The binder, a nanobody, covered a surface formed by a short helical stretch, nearby strands and their adjoining loops. That surface offered aliphatic side chains, exposed backbone groups and a few charged residues. The target was a restriction endonuclease type IV Mrr domain-containing protein, possibly just one domain of it. All structures and effects on binding described here were computed, not measured.

Target sequence: MNETDSTRYGPGSPEAMAAAALAEHLGTALRPRRLTLADGTAVEVEAMDAEGTVVAQFVLNGGAVKSTLRNKVAADLFKLVWVRQALVPDARAVLCVSPTVATLLARRGWLAAAARDLRITVVVVQGPGHVEPLTESSGP

Starting nanobody: EVQLQASGGGLVQAGGSLRLSCAASRSLSSFYYMGWYRQAPGKQRELVASITSGDNTYYPDSVKGRFAISRDNAENTVYLQMNSLKPEDTAVYYCNTRTVLGREFWGQGTQVTVSS

Co-folded model of the target and the binder:
């Protein structure tokens, strides 16, 4: 099997660190996965375990918060809902965010409320080995 | 390792029906995708029906309304109900499954022959 970027994170990347922290938190190894549908369409999931019990997307942006970041969060929420519903219905769906993105979600609430209502767990990666629920790190 | 056993093919008159079965050696919950494909002599293998673990189905126009895919998780079996069969449906039919690890499994084919 080829060792390609589609099945491994780049060494030292934010995604590699986040996936490792999330994997420790959830007790299962995570890798990026590509799932091919009947019509040849492929969907890429940034983190999934071997049994399809966890599906996750990462929004790890730092720096200034821009409106395009909200669009990325919304797109990832949609992907998680659809992938779970269509392909891995028993999976736990997780949105894994940086502290910067967590602050955005706390201040502009409806995406966090939508994630909650759609049963997507939002977690914050504070650093290596350190993941916590969004609600504990939120503030105005 | 996954083994898929396809069965239920045979000879049938045009307008008739057949139901194909594909028994899997492990739980269907192991697969995000299950599909039926067919290949006529001299033709490329083509999809005729698929179902995801979330029960989303797909059919190409050539069989839509005539074929129905379903599954029985208790029996680890995927079915293809084929109604209103036509001579052009004559082919070897194969079942296919896929796992999140990127593994793809194919059953042995079962021959369907539709006489006019």
């Amino acid at each position: 099997m080829n060792e390609t970027d589609s099945t491994r994170y780049g060494p030292g990347s934010p995604e590699a660190m986040a996936a490792a922290a999330l994997a420790e938190h959830l007790g299962t190894a995570l890798r990026p996965r590509r799932l091919t549908l009947a019509d040849g369409t492929a969907v890429e999931v940034e983190a999934m375990d071997a049994e399809g019990t966890v599906v996750a997307q990462f929004v790890l942006n730092g720096g200034a918060v821009k409106s395009t970041l909200r669009n990325k969060v919304a797109a990832d929420l949609f992907k998680l809902v659809w992938v779970r519903q269509a392909l891995v219905p028993d999976a736990r769906a997780v949105l894994c965010v940086s502290p910067t993105v967590a602050t955005l979600l706390a201040r502009r609430g409806w995406l966090a409320a939508a994630a909650r209502d759609l049963r997507i767990t939002v977690v914050v990666v504070q650093g290596p080995g350190h993941v916590e629920p969004l609600t504990e790190s939120s503030g105005p | 390792e996954v083994q898929l056993q396809a069965s239920g093919g045979g000879l049938v008159q045009a307008g008739g029906s057949l139901r194909l079965s594909c028994a899997a050696s492990r739980s269907l919950s192991s697969f995000y995708y299950m599909g039926w494909y067919r290949q006529a002599p001299g033709k490329q293998r083509e999809l005729v029906a698929s179902i995801t673990s979330g029960d989303n189905t797909y059919y190409p126009d050539s069989v839509k309304g005539r074929f129905a895919i379903s599954r029985d998780n208790a029996e680890n079996t995927v079915y293809l109900q084929m109604n209103s069969l036509k001579p052009e449906d004559t082919a070897v039919y194969y079942c296919n499954t896929r796992t999140v690890l990127g593994r793809e499994f194919w059953g042995q084919g079962t021959q369907v022959t539709v006489s006019s």

Residues were numbered sequentially along each chain, not by an antibody scheme. Every substitution was made in the binder, on the running best, which at first was the starting design.

## Trial 1: positions 58 and 101

Tyrosine 58 to arginine was combined with leucine 101 to methionine. Tyr58, in CDR2, had grazed target Ala38, and Leu101, in CDR3, had rested on target Ala50. Predicted affinity fell sharply. The variant could not be placed reliably, leaving it unclear whether the added charge or the more flexible methionine was responsible.

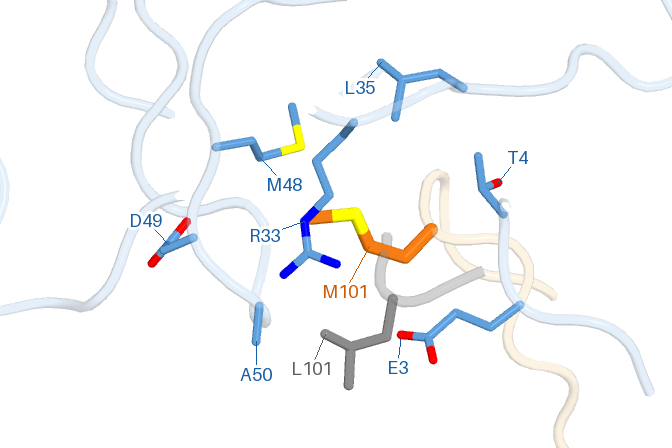
Leucine 101 to methionine near target Leu35, Met48 and Ala50, with the old side chain gray, the new one orange and target residues blue. Dashes in these pictures mark polar contacts in a single prediction; a bond that most other predictions lack is treated as absent in the text.

## Trial 2: position 56

Asparagine 56 to glycine removed a CDR2 side chain that had only brushed target Ala86. Predicted binding was reduced, and no dependable binding geometry emerged. So faint a contact hardly explained the loss, although glycine may have loosened the loop.

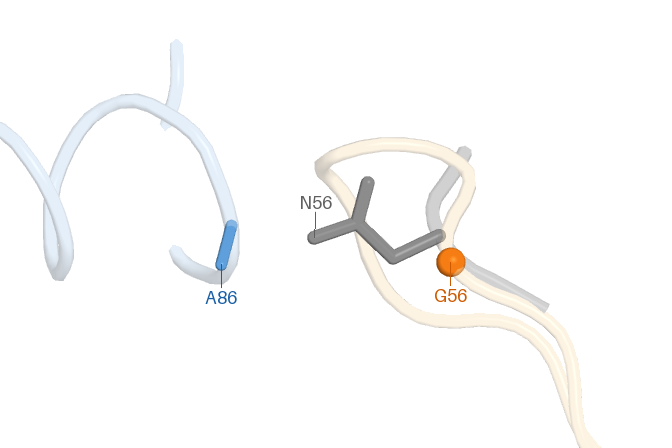
Asparagine 56 to glycine beside target Ala86.

## Trial 3: position 53

Serine 53 to tryptophan altered a CDR2 residue that had hydrogen-bonded to the backbone of target Leu87 and lain against target Pro89. The modelled interface deteriorated severely, and the binder's placement became uncertain. The indole was probably too bulky for a spot so close to the target's main chain.

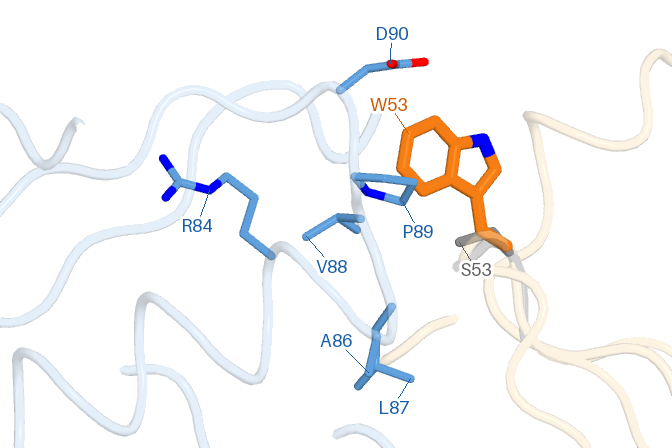
Serine 53 to tryptophan, overlaid on the earlier pose, near target Ala86, Leu87 and Pro89.

## Trial 4: positions 33, 52 and 101

This trial joined tyrosine 33 to valine, threonine 52 to isoleucine and leucine 101 to tryptophan. Tyr33, in CDR1, had contacted target Ala38, and Leu101 target Ala50. Thr52, in CDR2, had touched target Leu87 and hydrogen-bonded to the backbone of target Ala86.

The combination was expected to reduce affinity greatly, and it gave no trustworthy complex. Isoleucine lacks threonine's hydroxyl, but the size changes at the other two positions could equally have mattered.

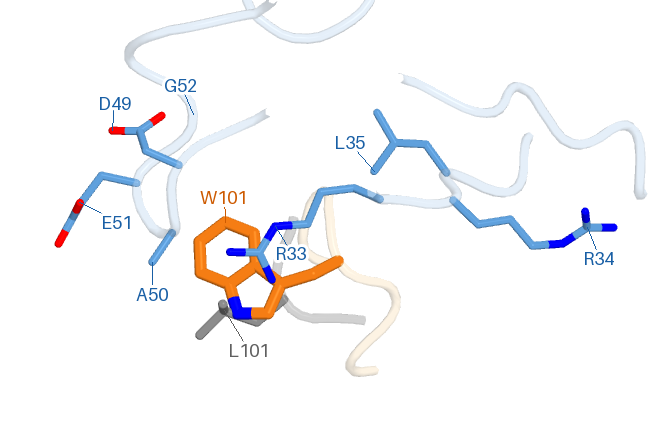
Leucine 101 to tryptophan, overlaid on the earlier pose, near target Arg33, Leu35 and Ala50.

## Trial 5: position 98

Arginine 98 to leucine replaced a CDR3 residue that had hydrogen-bonded to the backbone of target Thr36. The modelled interaction got much weaker, with no well-defined docking. Leucine's side chain cannot donate a hydrogen bond, so this single substitution suggested that the polar link was important.

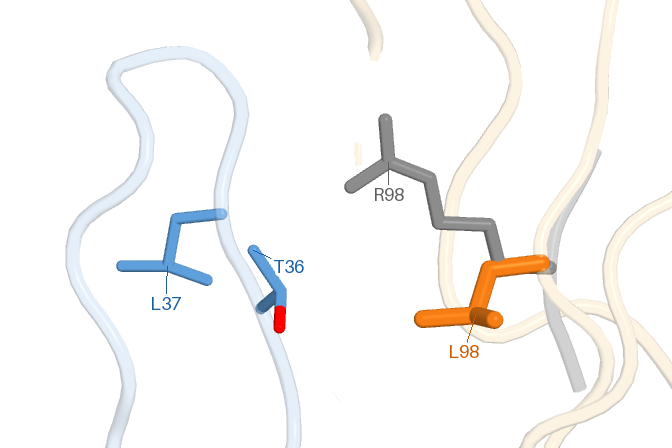
Arginine 98 to leucine, overlaid on the earlier pose, beside target Thr36 and Leu37.

## Trial 6: positions 58 and 100

Tyrosine 58 to phenylalanine accompanied valine 100 to tryptophan. Tyr58 had lightly touched target Ala38, while Val100, in CDR3, had nestled among target Leu35, Met48, Ala50 and Gly52. Predicted affinity fell steeply, and the arrangement of the chains was unresolved. Tryptophan may have overfilled valine's niche, although the loss of the tyrosine hydroxyl was not tested separately.

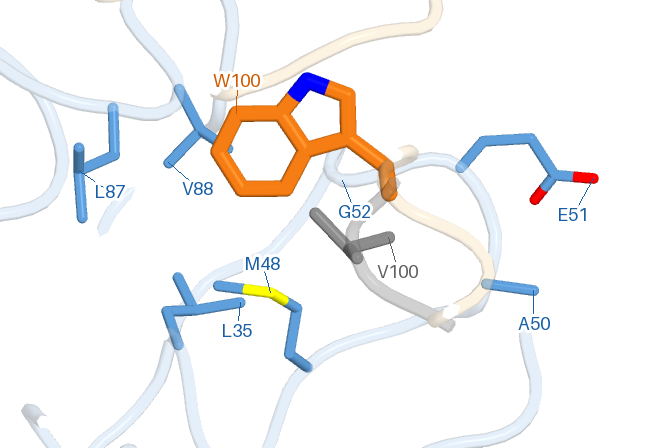
Valine 100 to tryptophan, overlaid on the earlier pose, among target Leu35, Met48, Ala50 and Gly52.

## Trial 7: positions 53, 54 and 101

The substitutions were serine 53 to glycine, glycine 54 to proline and leucine 101 to isoleucine. Ser53 had engaged the target's Leu87 backbone and Pro89, Gly54 had formed a main-chain hydrogen bond with target Ala86, and Leu101 had contacted target Ala50. Predicted binding was improved, and the variant became the running best.

The binder shifted. Gly53 took over the bond to Ala86, Pro54 leaned on target Pro89, and Ile101 stayed on Ala50. Binder Ser50 gained contact with target Ala38, including a hydrogen bond to its backbone, while binder Tyr33 and Leu47 left that residue. Binder Thr52 reached target Leu37. A flexible glycine beside a rigid proline may have reshaped the turn favorably, but no substitution was isolated.

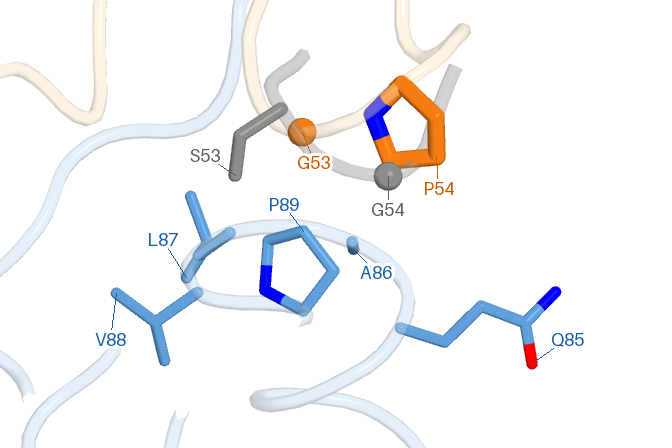
Serine 53 to glycine and glycine 54 to proline beside target Ala86, Leu87 and Pro89.

## Trial 8: positions 32 and 53

Tyrosine 32 to leucine was paired with glycine 53 to serine. Tyr32, in CDR1, had lain across target Leu35, Thr36 and Leu87 and hydrogen-bonded to the Thr36 backbone. Gly53 had held the main-chain bond to target Ala86.

A large reduction in affinity was expected, and the binder had no clear placement. Serine had been accommodated in the starting loop but may have fitted poorly next to proline. The substitution at position 32 could also have contributed.

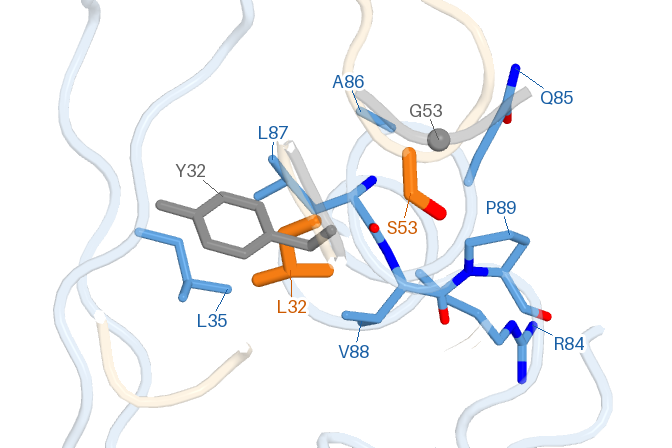
Tyrosine 32 to leucine and glycine 53 to serine, overlaid on the earlier pose, near target Leu35, Ala86 and Leu87.

## Trial 9: positions 32, 51 and 102

Tyrosine 32 to arginine came with isoleucine 51 to leucine and glycine 102 to threonine. Tyr32 had covered target Leu35, Thr36 and Leu87, Ile51 in CDR2 had skimmed target Ala38, and Gly102 in CDR3 had made no lasting contact. The modelled interface deteriorated markedly, leaving no credible docking. A charge among the target's leucines was one plausible cause, and altered loop shapes were another.

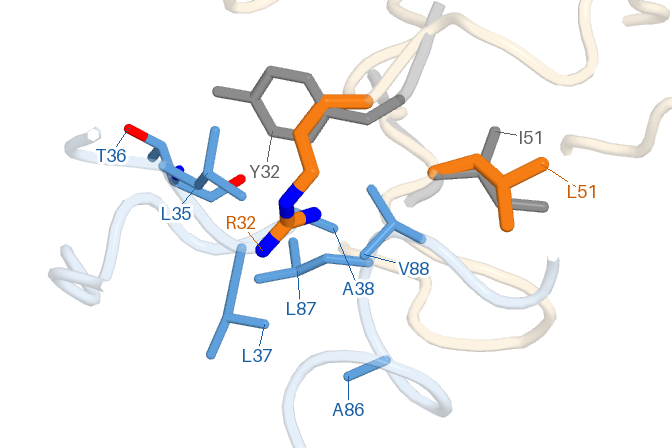
Tyrosine 32 to arginine and isoleucine 51 to leucine, overlaid on the earlier pose, near target Leu35, Ala38 and Leu87.

## Trial 10: positions 53 and 58

Glycine 53 to serine was combined with tyrosine 58 to aspartate. Gly53 had bonded to the main chain of target Ala86, and Tyr58 had by now settled against target Ala38 and Asp39. Predicted binding was greatly reduced, and the complex was poorly defined. Aspartate may have been repelled by Asp39, while the serine shared with trial 8 again raised the possibility of a strained turn.

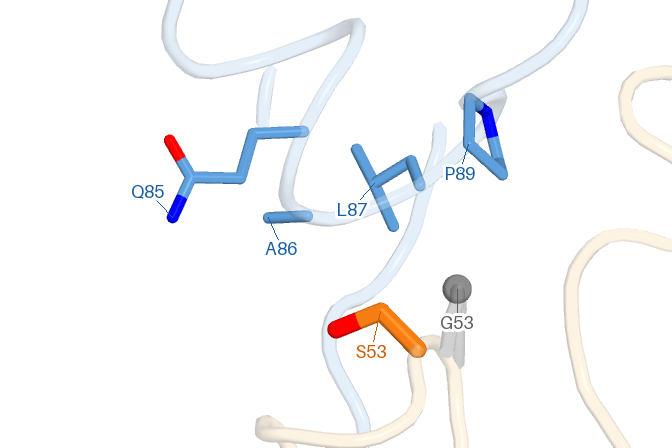
Glycine 53 to serine, overlaid on the earlier pose, near target Ala86, Leu87 and Pro89.

## Trial 11: positions 52, 57 and 103

This trial introduced threonine 52 to leucine, threonine 57 to methionine and arginine 103 to glutamine. Thr52 had touched target Leu37, Ala38 and Leu87 and hydrogen-bonded to the backbone of target Ala86. Thr57 in CDR2 had grazed Ala38, and Arg103 in CDR3 had lacked a stable partner.

The modelled interaction got weaker. The binder docked differently, with Leu52 on target Pro14, Met17 and Ala18, Met57 brushing Met17, and Gln103 still unengaged. Losing the threonine hydroxyl at position 52 may have helped release the original site.

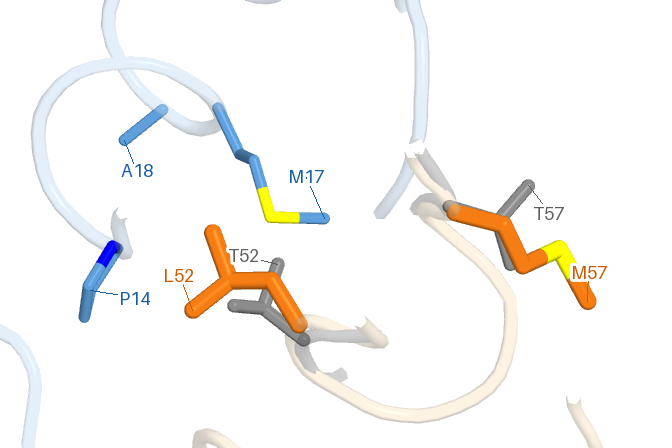
Threonine 52 to leucine and threonine 57 to methionine near target Pro14, Met17 and Ala18, with the old binder overlaid on the new pose.

## Trial 12: position 54

Proline 54 to arginine changed the residue resting on target Pro89. Predicted affinity fell by a wide margin, and no reliable geometry was found. The long, charged side chain probably suited this close-fitting turn poorly.

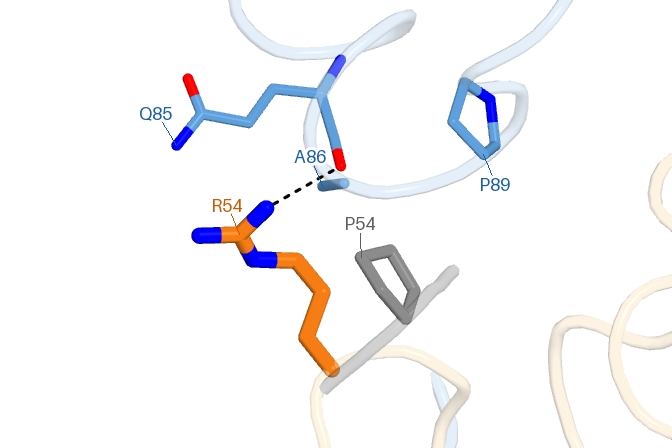
Proline 54 to arginine near target Gln85, Ala86 and Pro89.

## Trial 13: positions 32 and 54

Tyrosine 32 to leucine was joined by proline 54 to glycine. Tyr32 had contacted target Leu35, Thr36 and Leu87, with a hydrogen bond to the Thr36 backbone, and Pro54 had contacted target Pro89. The pair was expected to enhance affinity and was carried into the running best.

Leu32 kept only the Leu35 contact, and Gly54 recovered its main-chain bond to target Ala86. Binder Tyr33 and Leu47 returned to target Ala38, with Tyr33 also reaching target Leu37. Binder Ser50 let go of Ala38, and Thr52 of Leu37. Adjacent glycines may have let the turn settle against the target, though the two substitutions' contributions were inseparable. Tyrosine was evidently dispensable in this setting, which pointed further toward the serine as the problem in trial 8.

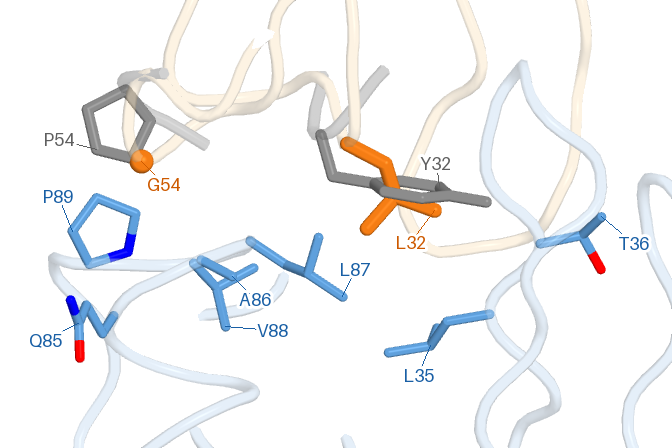
Tyrosine 32 to leucine and proline 54 to glycine near target Leu35, Ala86 and Pro89.

## Trial 14: positions 54 and 102

Glycine 54 to leucine was made alongside glycine 102 to alanine. Gly54 had bonded to the backbone of target Ala86, whereas Gly102 had no persistent contact. The modelled interaction got far weaker, and the binder's position was indeterminate. Leucine may have crowded the CDR2 turn, or alanine may have restricted CDR3.

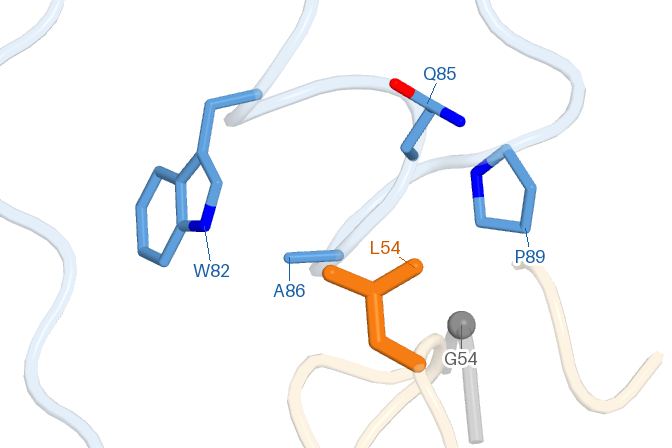
Glycine 54 to leucine near target Trp82, Gln85, Ala86 and Pro89.

## Trial 15: positions 54 and 56

Glycine 54 to serine was coupled with asparagine 56 to threonine. Both old residues had met target Ala86, Gly54 through a main-chain hydrogen bond and Asn56 only marginally. Predicted binding was strongly reduced, without a convincing complex. Glycine and asparagine readily adopt turn conformations that most residues disfavor, so either replacement might have distorted CDR2.

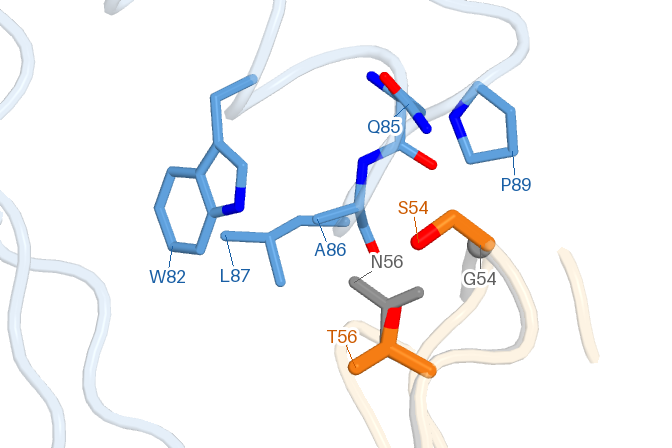
Glycine 54 to serine and asparagine 56 to threonine, overlaid on the earlier pose, near target Gln85, Ala86 and Pro89.

## Trial 16: positions 32, 101 and 102

The substitutions were leucine 32 to phenylalanine, isoleucine 101 to valine and glycine 102 to aspartate. Leu32 had touched target Leu35, Ile101 had touched target Ala50, and Gly102 had no regular partner. The modelled interface deteriorated substantially.

Phe32 spread over target Leu35, Leu37 and Leu87, Val101 remained on Ala50, and Asp102 found no steady contact. Binder Val100 gained Leu35 and Ala50, but binder Arg98 lost its hydrogen bond and packing with target Thr36. The extra nonpolar contact apparently failed to compensate, consistent with trial 5. Which substitution displaced Arg98 remained unknown.

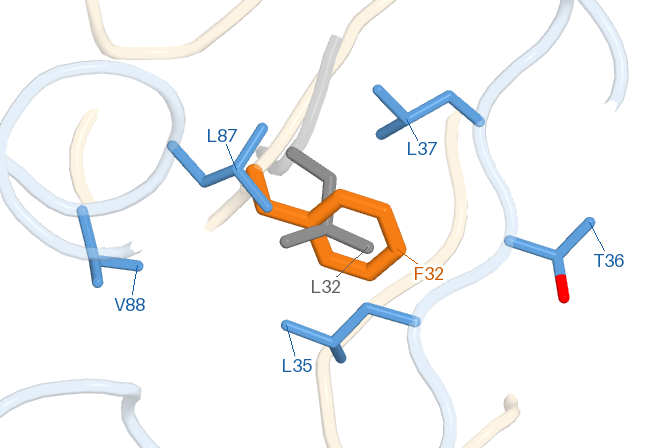
Leucine 32 to phenylalanine among target Leu35, Leu37 and Leu87.

## Trial 17: position 98

Arginine 98 to lysine exchanged the residue that had lain against target Thr36 and hydrogen-bonded to its backbone. Predicted affinity rose, making this variant the running best. Lys98 preserved the hydrogen bond, while binder Leu32 gained target Leu37 and Leu87, and binder Val100 gained target Glu51. The slimmer donor probably allowed its neighbors to sit closer.

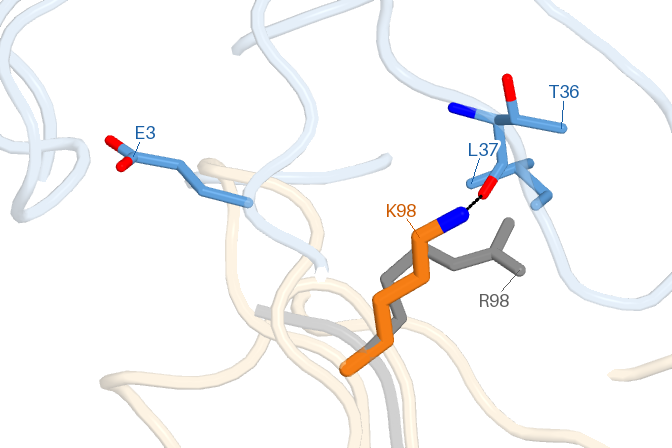
Arginine 98 to lysine near target Glu3, Thr36 and Leu37.

## Trial 18: position 101

Isoleucine 101 to valine shortened the side chain lying on target Ala50. Predicted binding was essentially unchanged, and the running best kept isoleucine. Val101 held the same contact, and binder Asn56 gained one with target Ala86. Isoleucine's extra carbon seemed to add little, making valine an unlikely sole cause of the loss in trial 16.

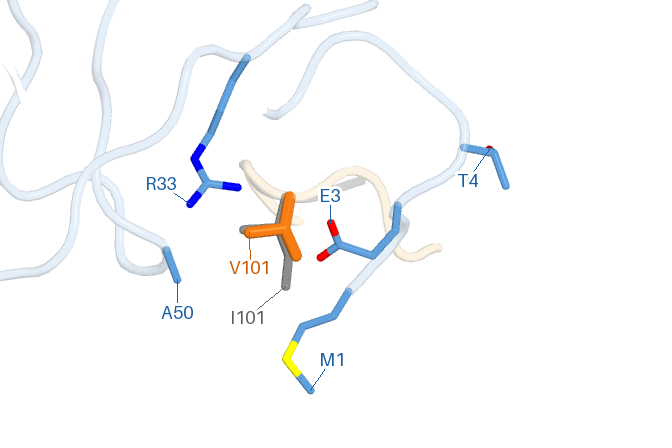
Isoleucine 101 to valine near target Arg33 and Ala50.

## The final design and the target's preferences

The best design came from trial 17. It differed from the start by tyrosine 32 to leucine, serine 53 to glycine, arginine 98 to lysine and leucine 101 to isoleucine. Its predicted affinity was far higher than the starting design's, and its interface was modelled with confidence.

Final nanobody: EVQLQASGGGLVQAGGSLRLSCAASRSLSSFLYMGWYRQAPGKQRELVASITGGDNTYYPDSVKGRFAISRDNAENTVYLQMNSLKPEDTAVYYCNTKTVIGREFWGQGTQVTVSS

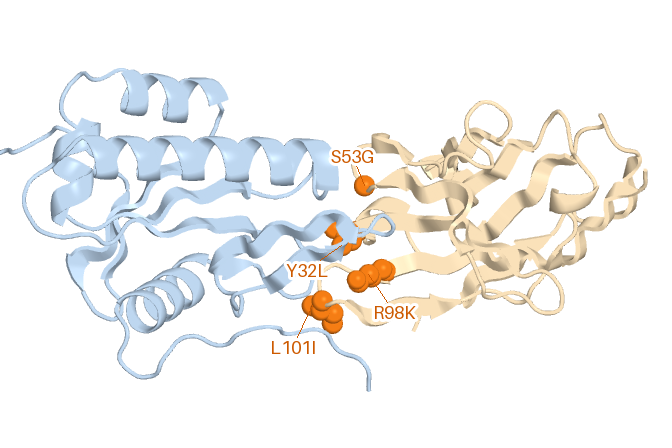
The whole final complex, with the target pale blue, the binder pale orange and side chains that differ from the start as orange spheres.

The predictions favored hydrogen bonds to the target's backbone, surrounded by modest nonpolar contacts. Binder position 98 needed a long donor for target Thr36, with lysine preferred to arginine. In CDR2, Thr52 and Gly54 bonded to target Ala86, supported by glycine at position 53 and asparagine at 56.

Around these bonds, binder Leu32 covered target Leu35, Leu37 and Leu87. Binder Tyr33 and framework Leu47 met target Ala38, and binder Tyr58 met target Asp39. Binder Val100 fitted against target Met48 and Ala50 to Gly52, while either isoleucine or valine at position 101 served for Ala50.

The clearest things to avoid, each tested alone, were tryptophan at binder position 53, arginine at 54, glycine at 56 and leucine at 98. On weaker evidence from combined substitutions, the predictions also disfavored removing the hydroxyl at 52, placing tryptophan at 100 or 101, adding charge at 32 or 58, and replacing Gly102.